# Substitutions in an antibody Fv against a DUF503 protein

The target was a DUF503 domain-containing protein from Sporosarcina.

Target sequence: MIIYAECIFFIPDVHSLKGKRSILKKMTDRVKNEFNVSIAEIDHQDLWQRTTLALVSVASVKAAAEGETKRAIRFLESNPEWEMTDLRLEYY

Starting Fv, with VH and VL each numbered sequentially: VH: QVQLQESGPGLVKPSETLSLTCAVSGYSVSEFGSLGWIRQPPGKGLEWIGSIFYWGGTKYNPSLKSRVTISVDTSKNQFSLKLSSVTAADTAVYYCAGGHGVIDRSFNWGQGTLVTVSS VL: QSVLTQPPSVSAAPGQKVTISCSGSSSNIGRDSVSWYQQLPGTAPKRLIYDNKKRPSGIPDRFSGSKSGTSATLGITGLQTGDEADYYCGTNDRKGRKVFGGGTKLEIK

Predicted structure:
């Protein structure tokens, strides 16, 4: 069972790509360390105040993959430095 | 086949609360990226009311924010709209809607339900 | 007063082409993708275009979309009488709030 997610964020107080990358590294490193999911920036790499992060996980049962990915999404959303503007989910 | 269907009273008195429910079939409400409500006054354009994510987090139209509550009931596979302190300006067709999928993205609308605010 | 500006109406003869414009700002069209919706009389809206130019399954290629800066355009070629409808552009603002244009009525002949 596979769950795939795309999370789109607005980053209001960032004025450079370096500042954006610092936030992304902090958050994506935490996700990689604390959740059994793969995560990467897949769009808006050239924009300072916007990013799209993809998450994917696989497990033998749907509830396990879904739960792990959804907990990672909530962790990402909890960061006050950015605001989630869209969420897209797909199940395989 | 994903389907959304609005239900609720077609007539609401001024100052009362407009309450609508959207029943979802063919898909789980918890598997949508977001769910929401849009309205259209007779003969006028579309106005987004608000949206809700699977955890209950909401985004609302700033012009309505103080009067609107959107919630989801996973056990009934439904989500709802409450709009308080209504006036004649709130008379509109109300649509529920939801987006799902990533590669083949769908955005499904209900058929709409007219709510009239009148004494 | 819609956040996005569209002409109130456009008209053309069958078989011709039209464009419908949608003007926004750097806080919406300038940073997020545009969708276009068709609303036939007495019906719910239907998405024609998403991600500026992509067509959902079942939408013919005579419908096209484009975006430049803070503006977007819907193009319709080979106009048919069944295309007579209201057309709305929509996008998200920078905070993910949905915003729509005021709508454009397309009249055939």
């Amino acid at each position: 069972m596979i769950i795939y997610a795309e999370c789109i964020f607005f980053i209001p107080d960032v004025h450079s790509l370096k500042g954006k990358r610092s936030i992304l590294k902090k958050m994506t490193d935490r996700v990689k360390n604390e959740f059994n999911v793969s995560i990467a920036e897949i769009d808006h790499q050239d924009l300072w105040q916007r990013t799209t992060l993809a998450l994917v996980s696989v497990a033998s049962v749907k509830a396990a993959a879904e739960g792990e990915t959804k907990r990672a999404i909530r962790f990402l959303e909890s960061n006050p430095e950015w605001e989630m503007t869209d969420l897209r989910l797909e199940y395989y | 086949q994903v389907q959304l269907q609005e239900s609720g009273p077609g007539l609401v008195k001024p100052s009362e609360t407009l309450s609508l429910t959207c029943a979802v079939s063919g898909y789980s409400v918890s598997e949508f990226g977001s769910l929401g409500w849009i309205r259209q006054p007779p003969g006028k354009g579309l106005e987004w009311i608000g949206s809700i994510f699977y955890w209950g987090g909401t985004k609302y139209n700033p012009s309505l924010k103080s009067r609107v509550t959107i919630s989801v009931d996973t056990s009934k596979n439904q989500f709802s709209l409450k709009l308080s302190s209504v006036t004649a300006a709130d008379t509109a067709v109300y649509y529920c809607a939801g987006g799902h999928g990533v590669i083949d993205r769908s955005f499904n609308w209900g058929q709409g339900t007219l709510v009239t605010v009148s004494s | 007063q819609s956040v996005l500006t569209q002409p109130p109406s456009v008209s053309a003869a069958p078989g011709q082409k039209v464009t419908i414009s949608c003007s926004g700002s750097s806080s919406n069209i300038g940073r997020d993708s545009v969708s276009w919706y068709q609303q036939l009389p007495g019906t719910a809206p239907k998405r024609l275009i998403y991600d500026n130019k992509k067509r959902p399954s079942g939408i013919p290629d005579r419908f096209s979309g484009s975006k430049s800066g803070t503006s977007a355009t819907l193009g319709i070629t080979g106009l048919q009488t069944g295309d007579e409808a209201d057309y709305y552009c929509g996008t998200n603002d920078r905070k993910g709030r949905k915003v729509f244009g005021g709508g454009t009525k397309l009249e055939i002949k």

All structures and effects described here were predicted by computation, and none was measured by experiment.

## 1. VH G33L

Introduced into the starting Fv, which served as the template, VH G33L severely compromised the predicted affinity. This CDR-H1 glycine had lightly touched L87 and L89 on a target strand. With leucine, the Fv could not be placed reliably on the target, suggesting that the site lacked room for the side chain.

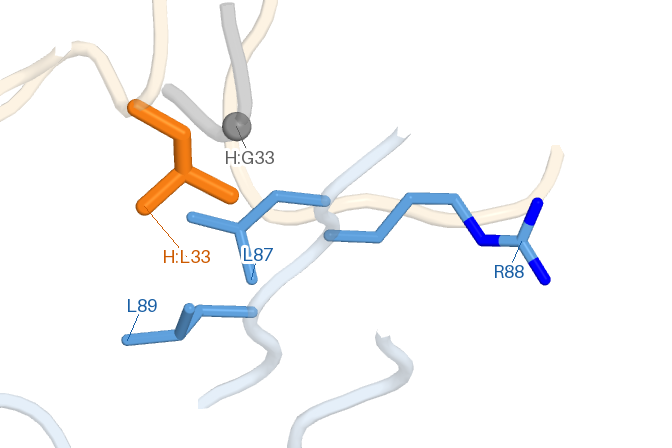
VH G33L beside target L87, R88 and L89, with the old side chain in gray, the new one in orange and target residues in blue. These views use one predicted model apiece and draw its polar contacts as dashes; the text follows the consensus of the predictions, so the two can differ.

## 2. VH E31S

With VH E31S, the modelled complex stayed about as strong as before. The CDR-H1 glutamate had formed a salt bridge with target K62 while lying near the like-charged E66. Serine lost both interactions but still rested against target Y91, so the attraction and repulsion may have roughly cancelled. The template kept glutamate.

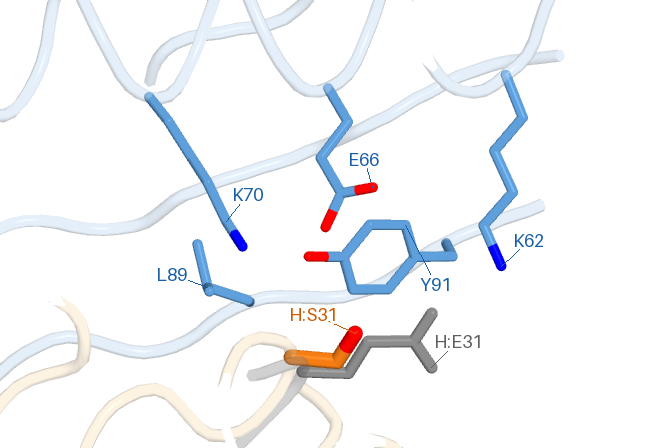
VH E31S with target K62, E66, K70, L89 and Y91.

## 3. VH F53I

For predicted binding, VH F53I was highly detrimental. The CDR-H2 phenylalanine had lain against target M84 and L87, a hydrophobic patch on a strand. Isoleucine is also hydrophobic, yet this candidate had no dependable binding orientation and was dropped. The shape of the side chain probably mattered along with its hydrophobicity.

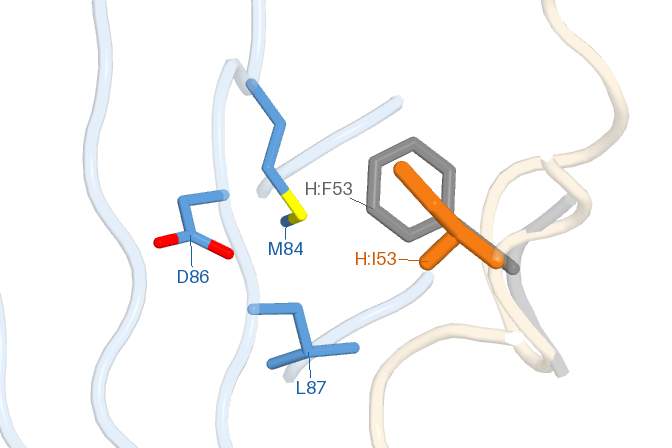
VH F53I with target M84, D86 and L87.

## 4. VH S30Y

The VH S30Y candidate was predicted to associate less readily than the template and was set aside. Both serine and tyrosine at this CDR-H1 position made a backbone hydrogen bond to target K70. The large ring added no interaction, and the unchanged contacts did not explain the loss.

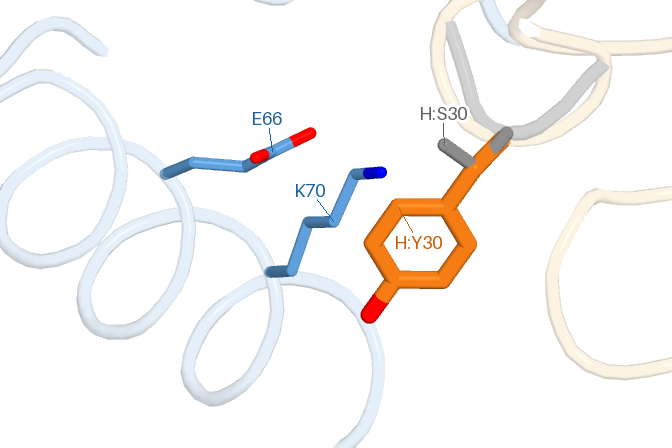
VH S30Y near target E66 and K70.

## 5. VH F53L

Placed in the template, VH F53L gave a far poorer computed affinity. The contacts of phenylalanine with target M84 and L87 gave way to an unreliable model of the complex. Leucine branches farther from the backbone than isoleucine, but neither offers a flat aromatic face, which this patch may have required. Phenylalanine stayed.

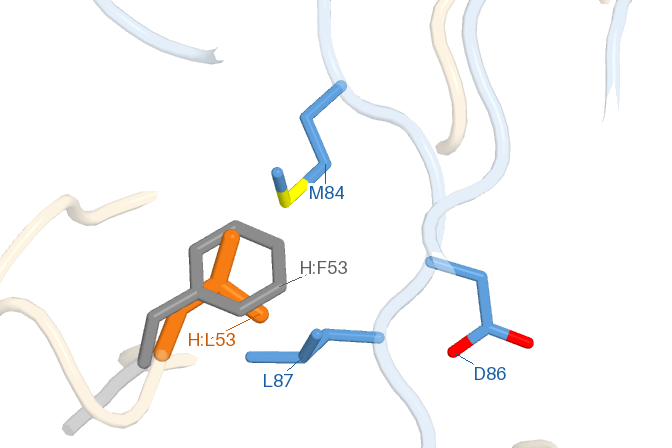
VH F53L laid onto the template's pose, with target M84, D86 and L87.

## 6. VL G96L

Owing to VL G96L, the modelled complex weakened greatly. The CDR-L3 glycine had only grazed target T85, but the leucine candidate could not be positioned with confidence and was discarded. Glycine permits close approaches and unusual backbone angles, either of which this loop may have needed.

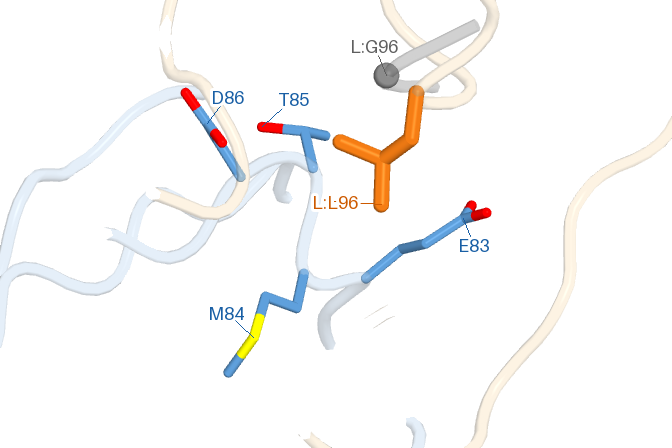
VL G96L laid onto the template's pose, with target E83, M84, T85 and D86.

## 7. VL G96S

As far as predicted binding went, VL G96S was detrimental. Glycine's light contact with target T85 disappeared, and serine found no steady partner. Elsewhere, VH G101 gained a backbone hydrogen bond to target R88, VH I103 met target E90, and VH R105 formed a salt bridge with target E6. VH E31 also escaped the like charge of target E66.

These apparently favorable changes did not account for the result. Since even a small side chain carried a cost, though less than leucine had, the loop probably depended on glycine, which was retained.

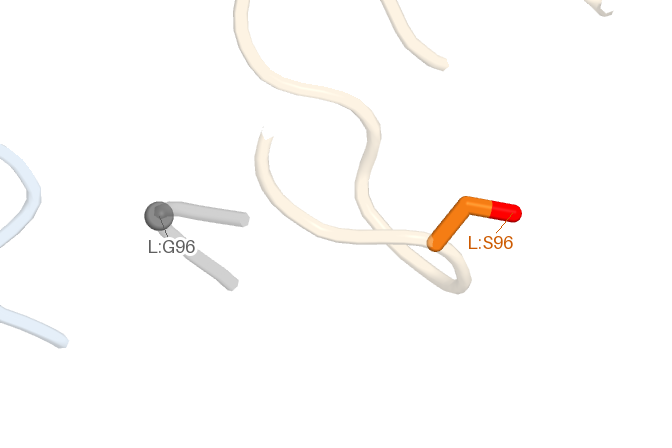
VL G96S with the template laid onto the new pose and no target residue near enough to draw.

## 8. VH S34H

The candidate carrying VH S34H was expected to bind less readily than the template. The CDR-H1 serine had brushed target L87, whereas histidine made no lasting contact and the Fv shifted. VH F53 left target M84 and L87, and VH Y54 lost its hydrogen bond to the target K70 backbone.

In exchange, VH Y54 met target L89 and hydrogen-bonded to Y91, while VH W55 reached target I73. The bulkier histidine may have forced a poorer overall fit, and it was not kept.

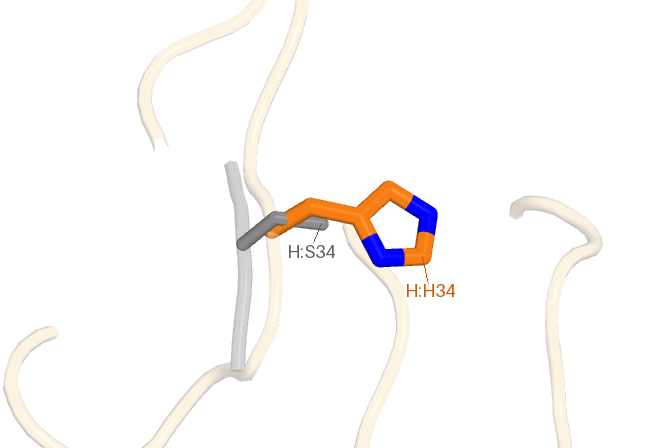
VH S34H with the template laid onto the new pose and no target residue within drawing range.

## 9. VH G101N

Introduced into CDR-H3, VH G101N roughly conserved the predicted affinity. Glycine had shared a backbone-to-backbone hydrogen bond with target L89, while asparagine only skimmed E90. VH Y54 traded target R74 for L89, VH W55 gained target L87, and VH R105 formed a salt bridge with target E6. Those gains may have offset the lost bond, and the template was left unchanged.

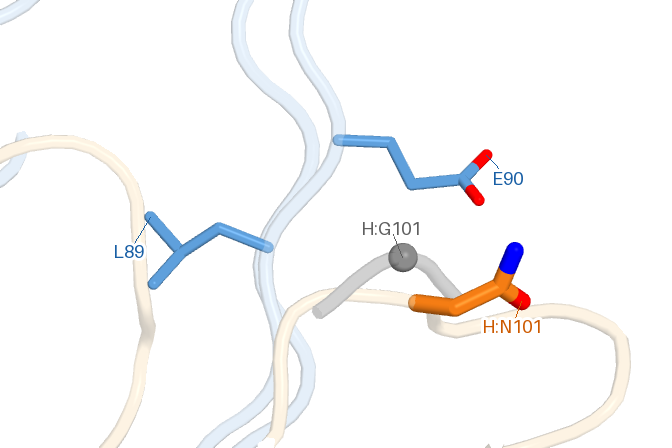
VH G101N with target L89 and E90.

## 10. VH G33D

As a result of VH G33D, the computed complex weakened sharply. Where glycine had just reached target L87 and L89, aspartate left no trustworthy arrangement and was rejected. A charge would be poorly suited to those leucines, but hydrophobic leucine had also fared badly at this position, making crowding the likelier shared cause.

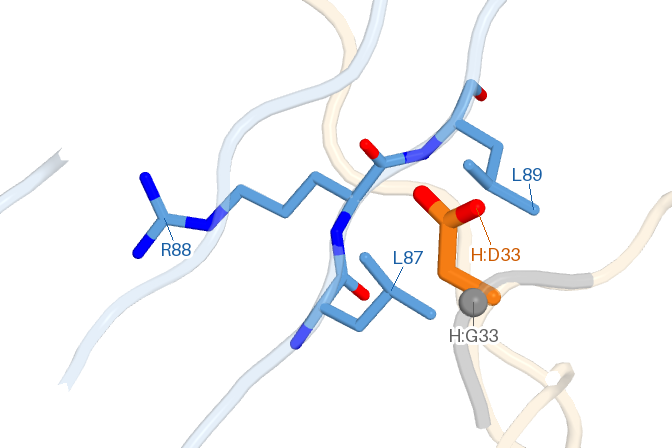
VH G33D laid onto the template's pose, with target L87, R88 and L89.

## 11. VL R94A

In terms of predicted binding, VL R94A was neutral. The CDR-L3 arginine had leaned on target F10, and alanine preserved that contact. The long side chain and its positive charge therefore seemed to contribute little. With no clear gain, the substitution was not carried forward.

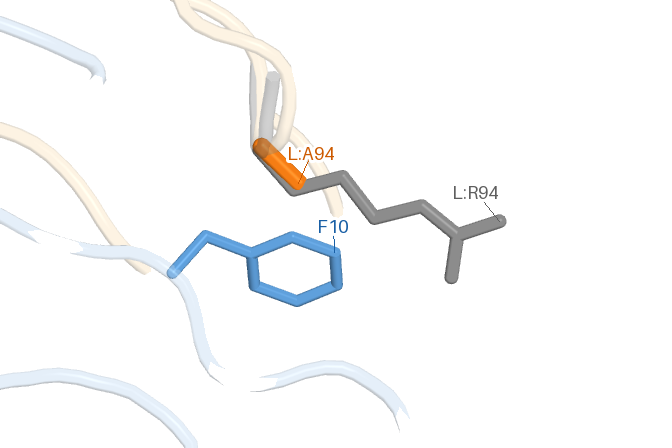
VL R94A beside target F10.

## 12. VH I103T

The VH I103T candidate was predicted to associate about as readily as the template, which remained in place. Isoleucine and threonine at this CDR-H3 position each made a backbone hydrogen bond to target E90. An interaction through the main chain would plausibly tolerate a smaller, more polar side chain with similar branching.

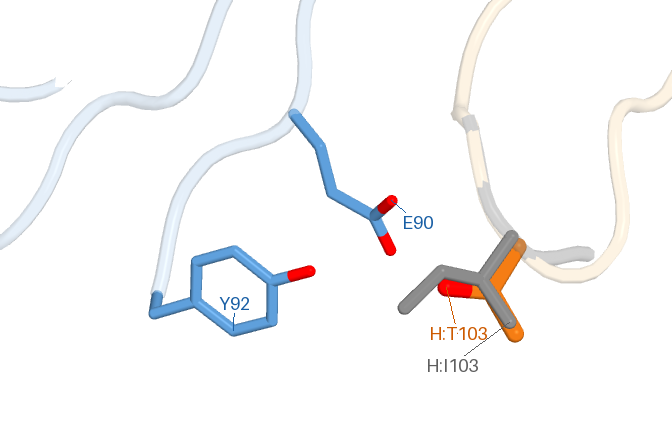
VH I103T with target E90 and Y92.

## 13. VH F53Y

Built into the template, VH F53Y badly compromised the modelled affinity and was discarded. Tyrosine kept the ring that had rested on target M84 and L87, yet no convincing placement emerged. Its hydroxyl may have been too bulky or too polar for the site. Together with the isoleucine and leucine candidates, this suggested a close fit around phenylalanine itself.

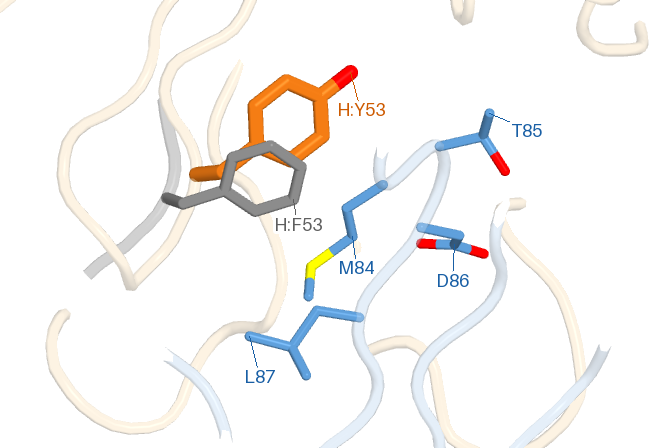
VH F53Y laid onto the template's pose, with target M84, T85, D86 and L87.

## 14. VH H100Q

After VH H100Q, the predicted complex held about as well as before. Histidine and glutamine at this CDR-H3 position both made only glancing contact with target L89, so neither seemed to supply much of the interface. VH W55 gained contact with target L87 without an evident benefit, and the template kept histidine.

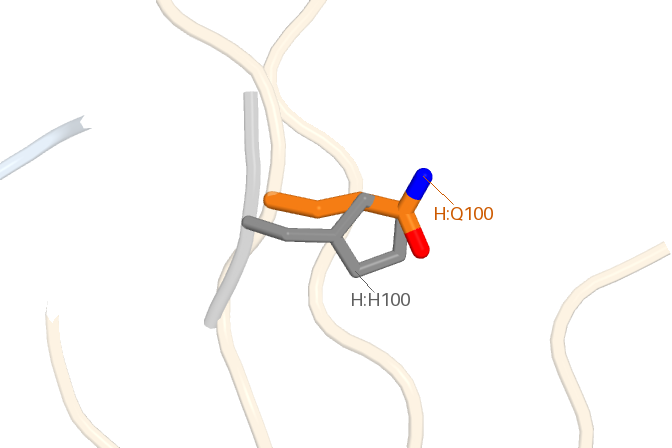
VH H100Q, with no target residue close enough to show.

## 15. VH R105S

For computed binding to the target, VH R105S was neutral and was not adopted. The CDR-H3 arginine had pressed against target R88, providing contact but bringing like charges together. Serine had no stable target contact, and target R88 formed a salt bridge with VL D51 instead. VH F53 also lost target M84. Better charge pairing may have been balanced by poorer packing.

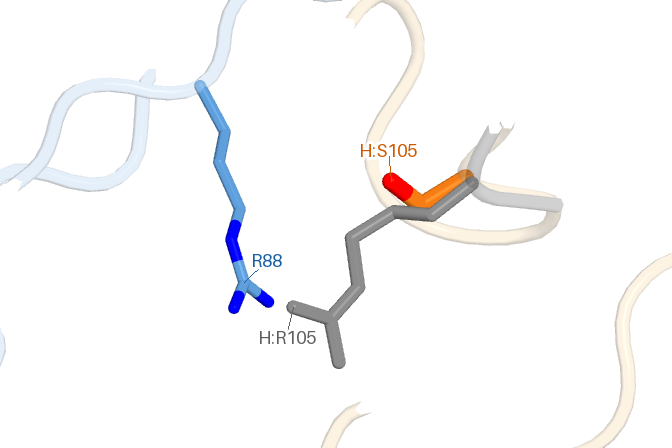
VH R105S beside target R88.

## 16. VL R31F

The VL R31F candidate was predicted to associate more readily than the template. The CDR-L1 arginine had made only marginal contact with target F10, Q49 and R50. Phenylalanine settled against target F10, R50 and T85 and made a backbone hydrogen bond to R50. An uncharged ring probably suited the aromatic F10 and positive R50 better than another arginine did.

The gain came even though VL D32 now lay near the like-charged target D86 and VH F53 lost target M84. This candidate became the template.

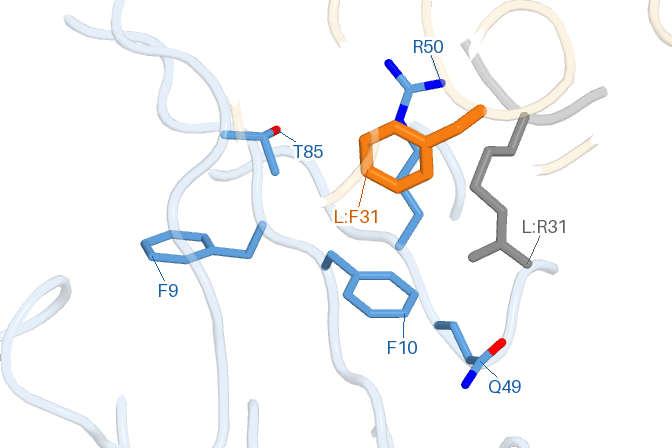
VL R31F with target F9, F10, Q49, R50 and T85.

## 17. VH W55F

Introduced into the template carrying VL R31F, VH W55F improved the predicted affinity. The CDR-H2 tryptophan had rested on the target's helical residues R74 and E77. Phenylalanine kept these, added helical K70 and I73 along with strand residues M84 and L87, and made a backbone hydrogen bond to R74. The smaller ring apparently fitted more snugly between helix and strand.

Neighboring VH Y54 gave up target I73 and its hydrogen bond to the K70 backbone, gaining T69, L89 and a hydrogen bond to Y91. VH S30 also lost its bond to target K70. The substitution was carried into the template.

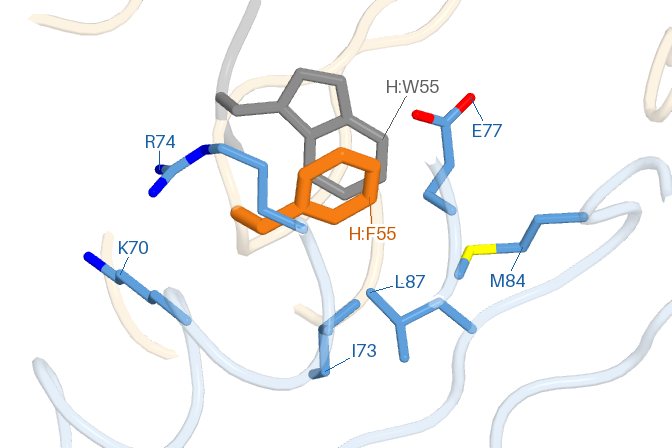
VH W55F with target K70, I73, R74, E77, M84 and L87.

## 18. VH V102A

With VH V102A, the modelled complex remained about as stable as before. The CDR-H3 valine had contacted target Y4, E6, R88 and L89. Alanine kept Y4, R88 and the backbone hydrogen bond to target E90, while VL K95 gained contact with target E83. The lost contacts were perhaps minor or compensated, and the template retained valine.

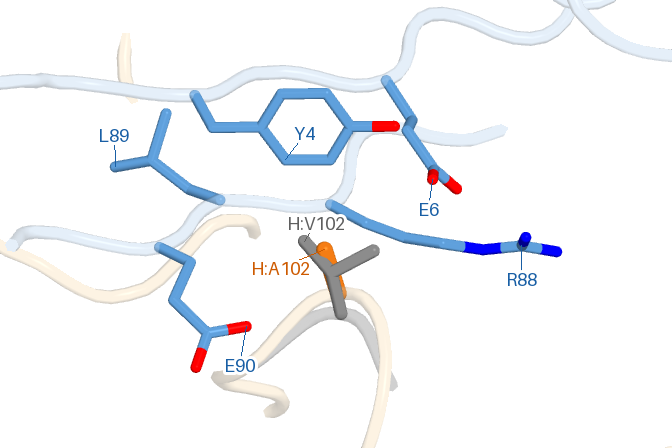
VH V102A with target Y4, E6, R88, L89 and E90.

## The final design and what the predictions favored

The best design was VH W55F/VL R31F, with a confidently modelled interface and far better predicted binding than the starting Fv.

Final sequence: VH: QVQLQESGPGLVKPSETLSLTCAVSGYSVSEFGSLGWIRQPPGKGLEWIGSIFYFGGTKYNPSLKSRVTISVDTSKNQFSLKLSSVTAADTAVYYCAGGHGVIDRSFNWGQGTLVTVSS VL: QSVLTQPPSVSAAPGQKVTISCSGSSSNIGFDSVSWYQQLPGTAPKRLIYDNKKRPSGIPDRFSGSKSGTSATLGITGLQTGDEADYYCGTNDRKGRKVFGGGTKLEIK

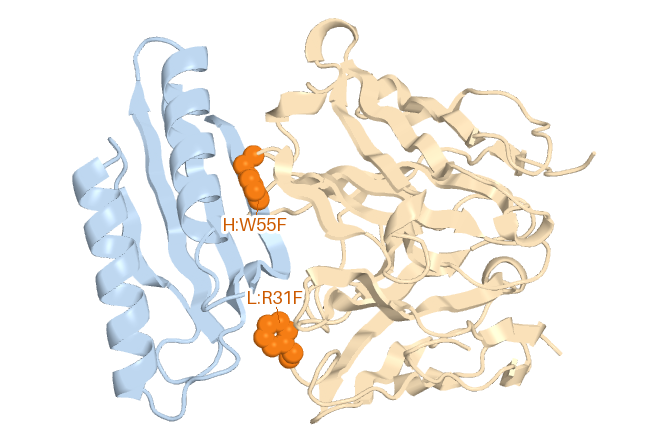
The whole final complex, with the target in pale blue, the Fv in pale orange and the VH W55F/VL R31F side chains as orange spheres.

The predictions favored an interface carried by well-fitted aromatic side chains. VH F53 lay against target D86 and L87, VH Y54 reached from target T69 and K70 to L89 and Y91, and VH F55 spanned helix and strand, where it was preferred to tryptophan. At VL position 31, phenylalanine was preferred to arginine beside target F10, R50 and T85.

Polar contacts accompanied these rings. VH K59 formed a salt bridge with target E83, as did VL D32 with target R50, though neither was tested by substitution. CDR-H3 used its backbone to hydrogen-bond to target L89 and E90. The individual substitutions tried in that loop, like VH E31S and VL R94A, made little difference, so these positions appeared less demanding. Removing a like-charge pairing brought no predicted gain when another contact was lost with it.

The predictions argued most strongly against replacing VH F53, even with tyrosine, or giving VH G33 or VL G96 a larger side chain. They also disfavored the bulky rings tried at VH S30 and S34. Overall, they favored phenylalanine at VH positions 53 and 55 and VL position 31, with those glycines and serines left small.